The target was a RES domain-containing protein from Pseudomonadota: MEVRNTQQRLEVAAIHRWSVAQVRLGLLEESPNWDADSPWHNSRFRDPASGQAWVVYVADHAWSGEVRLLDGRAPG

The starting antibody Fv, with VH and VL each numbered sequentially: VH: QVQLVQSGAEVKKPGSSVKVSCKASGGSFSNSYVSWVRQAPGQGLEWMGGINPSDGYTNYAQKFQGRVTITADESSAYMELSSLRSEDTAVYYCATGDPRKHGGAFIYWGQGTLVTVSS VL: DIQMTQSPSTLSASVGDRVTITCRASQNIKNRLAWYQQKPGKAPNLLIYKASTLQTGVPSRFSGSGSGTEFTLTISSLQPDDLATYYCQQSYDLYTFGQGTKVEVK

All structures and outcomes described here were computed from predictions of the binding interface, and none was measured.

## Step 1: VH N52Y and N59Q

On a first pass, VH N52Y with N59Q seemed to leave predicted binding about the same. VH Asn52 had hydrogen-bonded to the backbone of target Ala62, whereas the larger tyrosine lay against target Trp63 and Ser64 and hydrogen-bonded to the serine. Meanwhile, VH Gln59 only grazed target His61, where the asparagine had packed, and VH Pro99 lost its contact with Ala62. Gains and losses may have cancelled, and the starting design was kept.

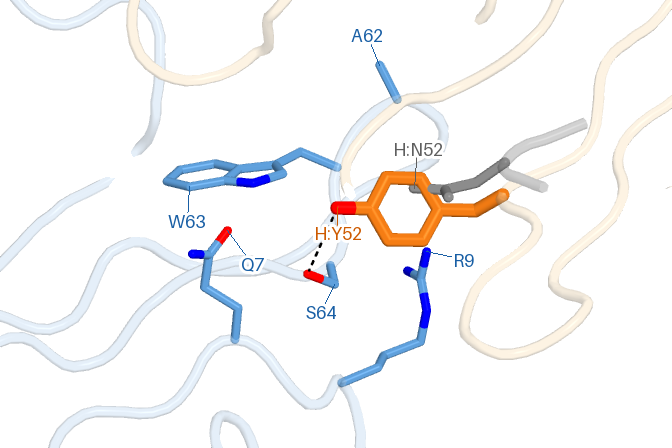
VH N52Y, with the old side chain in gray, the new one in orange, and target residues including Ala62, Trp63 and Ser64 in blue. In every panel, a dashed line is a polar contact in that particular model; some don't hold up in repeat predictions, and the text doesn't count them.

## Step 2: VH Y57G and R100Q, VL Y95L

The combination of VH Y57G, VH R100Q and VL Y95L appeared to hurt predicted binding. VH Tyr57 had rested against target Arg9 and His61, and VL Tyr95 against the same histidine. VH Arg100 had packed on target Trp63 and formed a salt bridge with Glu66. The variant could not be placed confidently, so I can only infer that stripping out aromatic surface and a paired charge together was too costly.

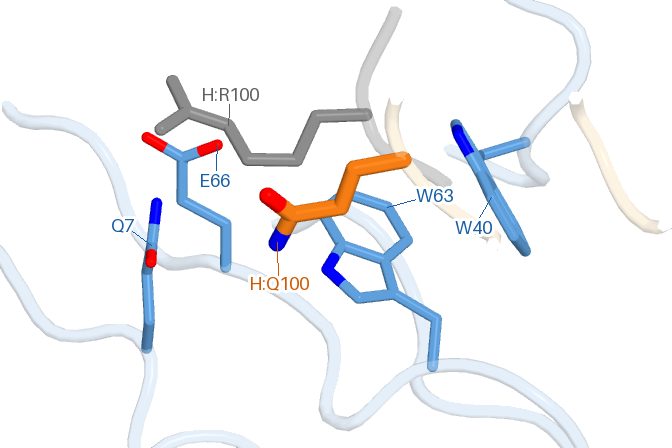
VH R100Q with target Gln7, Trp40, Trp63 and Glu66.

## Step 3: VL R32F, D93G and Y95M

The sequence containing VL R32F, D93G and Y95M was predicted to bind more loosely than the best design so far. VL Arg32 had done double duty, lying along target Pro39 and Trp40 while pairing with Asp60. Phenylalanine could in principle supply the packing, but not the charge. VL Asp93 had hardly touched target His61, while Y95M removed a ring that packed there. No reliable pose emerged to show which loss mattered.

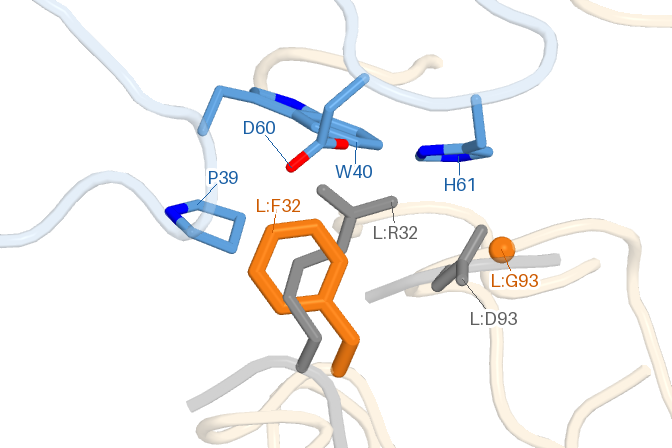
VL R32F and D93G with target Pro39, Trp40, Asp60 and His61.

## Step 4: VH N52R and Y57R

As a variant of the best design so far, VH N52R with Y57R was a weaker binder in the prediction. The edits replaced the hydrogen-bond partner of the target Ala62 backbone and the ring against target Arg9 and His61. Adding positive charges near Arg9 plausibly caused repulsion, although the modelled complex was too uncertain to confirm it.

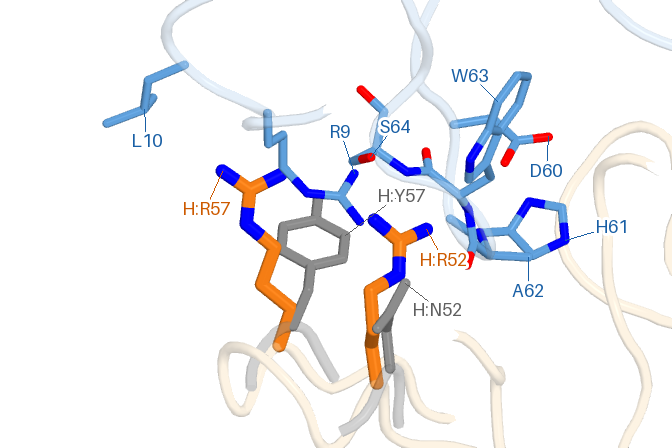
VH Y57R and N52R, with the variant laid onto the earlier design's pose, near target Arg9, His61 and Ala62.

## Step 5: VH D55N, VL R32L and L94G

Carrying VH D55N with VL R32L and L94G, the binder formed a weaker predicted interaction than the best design so far. The first two edits removed the charges behind the salt bridges from VH Asp55 to target Arg9 and from VL Arg32 to target Asp60. VL Leu94 had held target His61 through packing and a backbone hydrogen bond, and glycine may have loosened that loop. With no trustworthy pose, these remained competing explanations, and the starting design still stood.

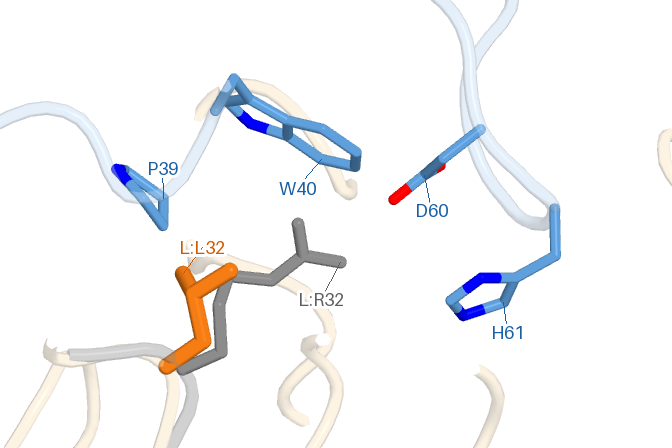
VL R32L, with the variant superposed on the earlier design's pose, beside target Pro39, Trp40, Asp60 and His61.

## Step 6: VH H102F

A quick look at VH H102F suggested that it helped predicted binding, and it became the best design so far. Neither histidine nor phenylalanine at this CDR-H3 position made steady contact with the target, so the contacts did not explain the gain. An effect on the loop's own shape was one possibility.

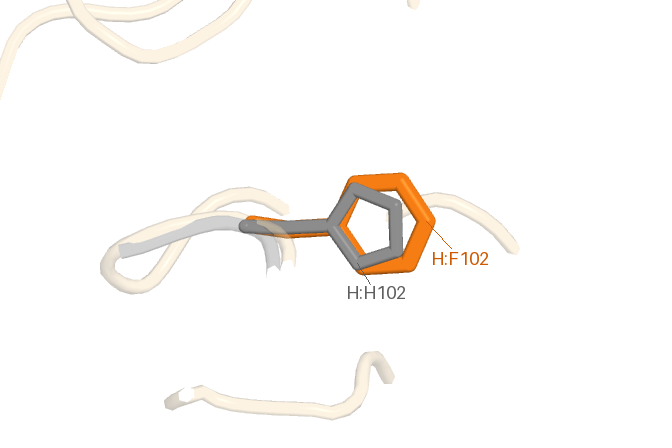
VH H102F, with no target residue close enough to be drawn.

## Step 7: VH D55F

The VH D55F change seemed to hurt predicted binding badly. It swapped the CDR-H2 carboxylate that paired with target Arg9 for a bulky, uncharged ring, and the complex no longer had a confident arrangement. Because the edit came alone, the loss could be assigned to this position. Most likely the salt bridge mattered, though the extra bulk may have contributed.

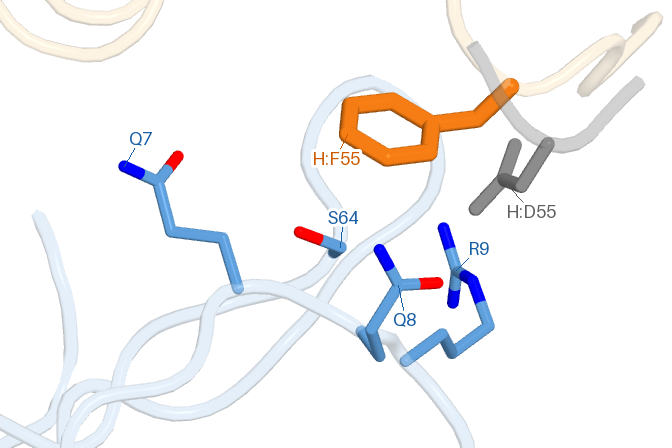
VH D55F with target Gln7, Gln8, Arg9 and Ser64.

## Step 8: VH Y57F and R100K

The sequence containing VH Y57F and R100K was predicted to bind more tightly, and both edits were carried forward with H102F. VH Phe57 packed against target Arg9 and His61 as the tyrosine had, so the hydroxyl appeared dispensable. In the H102F model, VH Arg100 had rested on target Trp63 without its original salt bridge to Glu66; Lys100 kept the packing and restored the bridge. That was an attractive explanation, but neither edit was tested alone.

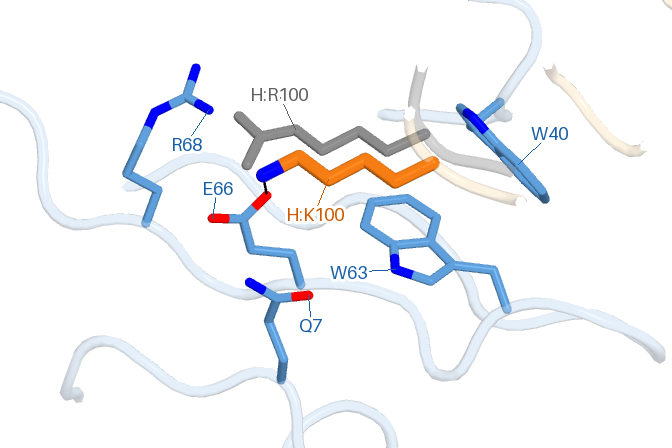
VH R100K with target residues including Trp63, Glu66 and Arg68.

## Step 9: VH P99G, F106Q and I107P

As a variant of the best design so far, VH P99G with F106Q and I107P was a stronger predicted binder, and all three edits were kept. VH Pro99 had packed against target Trp40, Ala62 and Trp63, which glycine only brushed. VH positions 106 and 107 had no persistent target contact before or after.

Elsewhere, VL Asn31 gained a hydrogen bond to the backbone of target Asp37, while VH Asn52 lost its bond to target Ala62 and VH Asn59 its packing on target His61. These contacts did not readily account for an improvement. Moving a proline and adding a glycine changes which backbone shapes are accessible, so CDR-H3 may have let the Fv settle differently.

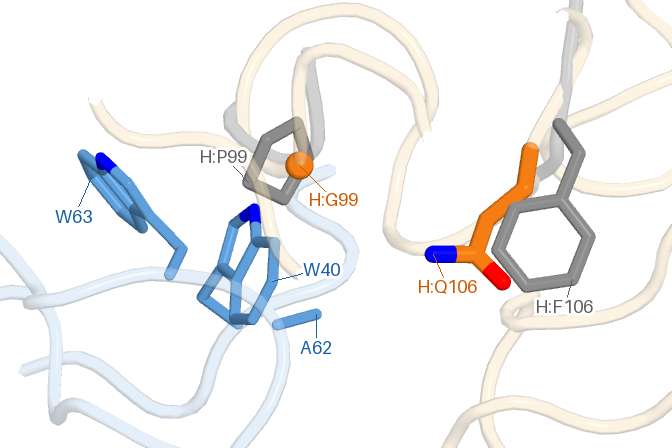
VH P99G and F106Q with target Trp40, Ala62 and Trp63.

## Step 10: VH K100I, VL Y92F and D93Q

Carrying VH K100I with VL Y92F and D93Q, the binder made a far weaker modelled interaction than the best design so far. VH Ile100 still packed on target Trp63 but gave up the salt bridge to Glu66, and any relief from removing a positive charge near target Arg68 was evidently insufficient. VL Tyr92 had packed against and hydrogen-bonded to target His41, whereas phenylalanine merely skimmed target Asp60. VL position 93 remained marginal, and VL Asn31 lost its bond to target Asp37. The lost polar contacts were the likeliest cause.

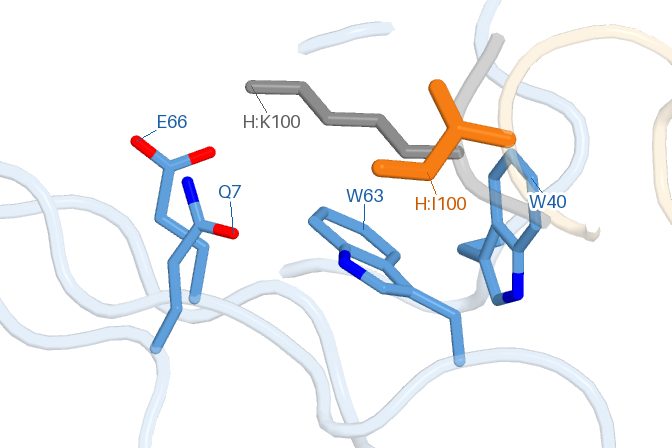
VH K100I with target Gln7, Trp40, Trp63 and Glu66.

## Step 11: VH N59Q, VL S91L

A quick check of VH N59Q with VL S91L pointed to a large drop in predicted binding. Locally the glutamine looked good, packing on target His61 and hydrogen-bonding to its backbone and side chain. VH Trp47 also gained contact with His61, and VH Phe57 with target Asp60.

However, VL Leu94 lost both its packing and its backbone bond to His61, and VL Lys30 traded packing on target Pro39 for a hydrogen bond to Asn33. VL Leu91, like the serine, scarcely reached the target. Since N59Q had been part of a neutral pair in step 1, I suspected that the leucine disturbed CDR-L3, but the backgrounds differed and neither edit was isolated.

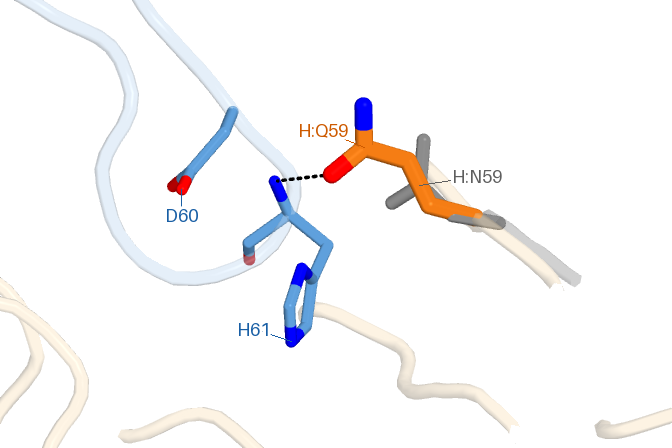
VH N59Q, with the old binder laid onto the new pose, beside target Asp60 and His61.

## Step 12: VH Y33W and F57Y, VL Y95I

The change to VH Y33W, VH F57Y and VL Y95I seemed to hurt computed binding. VH Trp33 preserved the packing on target His61 and Ala62 and added a hydrogen bond to the His61 backbone. VH Asn52 and Asn59 also picked up contacts with that residue, and VL Lys30 exchanged packing on target Pro39 for a bond to the Trp40 backbone. Against this, VH Tyr57 kept only target Arg9, and VL Ile95 hardly reached His61. The new hydrogen bonds apparently did not make up for the lost aromatic packing.

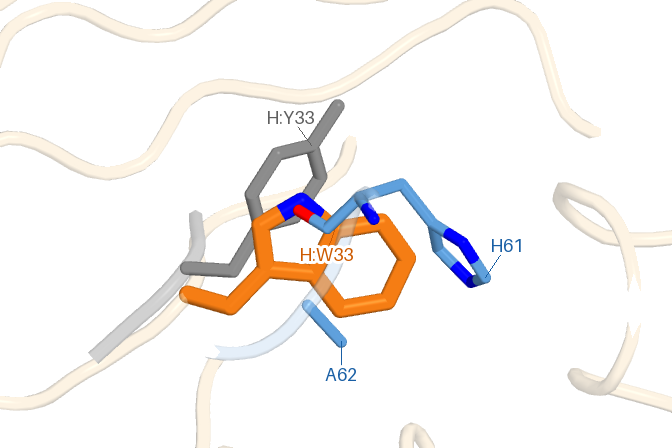
VH Y33W with target His61 and Ala62.

## Step 13: VH D55Q and F57W, VL R32Y

The sequence containing VH D55Q, VH F57W and VL R32Y was predicted to bind far more loosely than the best design so far. Target Arg9 and Asp60 both lost their charged partners, as in step 5, and a larger ring replaced VH Phe57 against Arg9 and His61. The prediction gave no dependable pose, so missing salt bridges and crowding were only plausible causes.

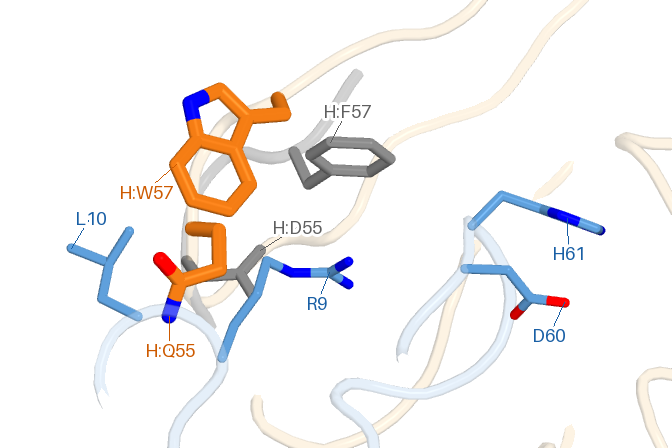
VH F57W and D55Q, with the variant laid onto the earlier design's pose, near target Arg9, Leu10, Asp60 and His61.

## Step 14: VH F57L and G103S

As a variant of the best design so far, VH F57L with G103S was a much weaker predicted binder. Leucine is hydrophobic but lacks the flat face that VH Phe57 had offered target Arg9 and His61. VH Gly103 had lightly touched target Pro39 and Trp40, and serine might have crowded them or restricted CDR-H3. The variant's placement was too uncertain to support either idea directly.

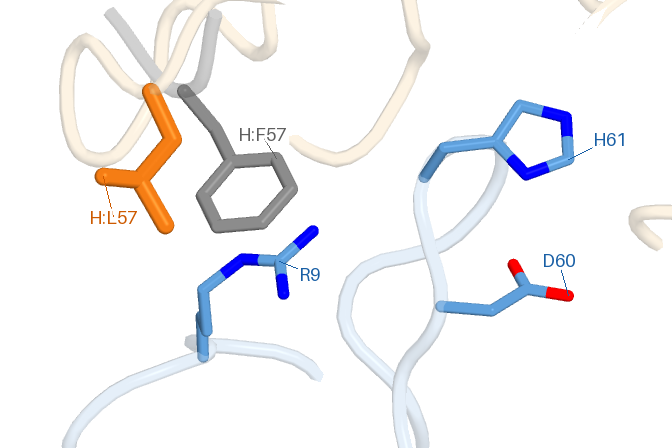
VH F57L with target Arg9, Asp60 and His61.

## Step 15: VH Y33W and D55V

Carrying VH Y33W and D55V, the binder formed a far weaker predicted interaction than the best design so far. VH Val55 made only glancing contact with target Arg9, and VH Trp33 packed on target His61 but no longer on Ala62. His61 also lost the packing of VH Phe57 and the backbone bond from VL Leu94, although VL Lys30 gained contact with target Trp40. Given step 7, losing the aspartate was probably a major part of the damage.

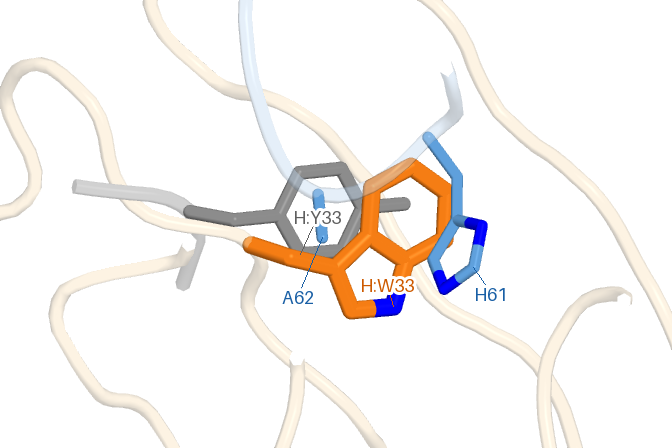
VH Y33W beside target His61 and Ala62.

## The final design

The best design overall came from step 9 and carried VH Y57F, P99G, R100K, H102F, F106Q and I107P, with VL unchanged. It was predicted to bind far better than the start, with moderate confidence in the modelled interface.

Its sequence was: VH: QVQLVQSGAEVKKPGSSVKVSCKASGGSFSNSYVSWVRQAPGQGLEWMGGINPSDGFTNYAQKFQGRVTITADESSAYMELSSLRSEDTAVYYCATGDGKKFGGAQPYWGQGTLVTVSS VL: DIQMTQSPSTLSASVGDRVTITCRASQNIKNRLAWYQQKPGKAPNLLIYKASTLQTGVPSRFSGSGSGTEFTLTISSLQPDDLATYYCQQSYDLYTFGQGTKVEVK

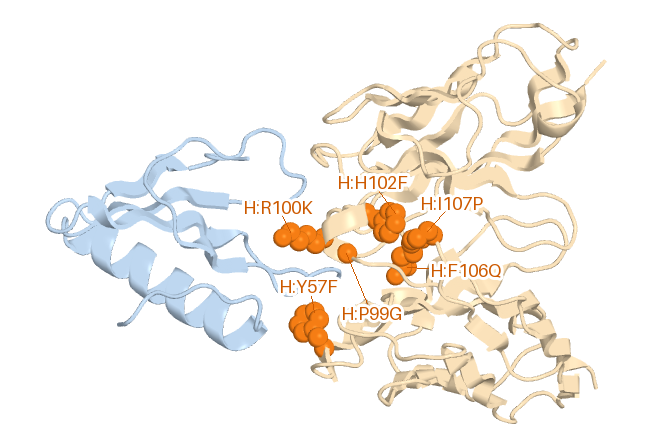
The whole final complex, with the target in pale blue, the binder in pale orange, and side chains that differ from the start as orange spheres.

The predictions favored matched charges: VH Asp55 for target Arg9, VL Arg32 for target Asp60, and VH Lys100 for target Glu66, with the long basic side chains also packing on the target's tryptophans. Every variant that removed one of these charges fared worse, though only Asp55 was tested alone.

Around target His61, they favored rings at VH Tyr33, VH Phe57 and VL Tyr95, together with the packing and backbone bond of VL Leu94. The target loop from Asp37 to His41 was held by VL, with Lys30, Asn31, Arg32 and Lys50 against Pro39, hydrogen bonds from Lys30 and Asn31 to the target backbone, and Tyr92 on His41. Gains also came from CDR-H3 edits that added no direct contact of their own.

The changes to avoid, on evidence mostly from combined edits, were neutralizing the salt bridges, putting anything tried other than phenylalanine or tyrosine at VH 57, replacing the ring at VL 95, and trading the established packing around target His61 for extra hydrogen bonds.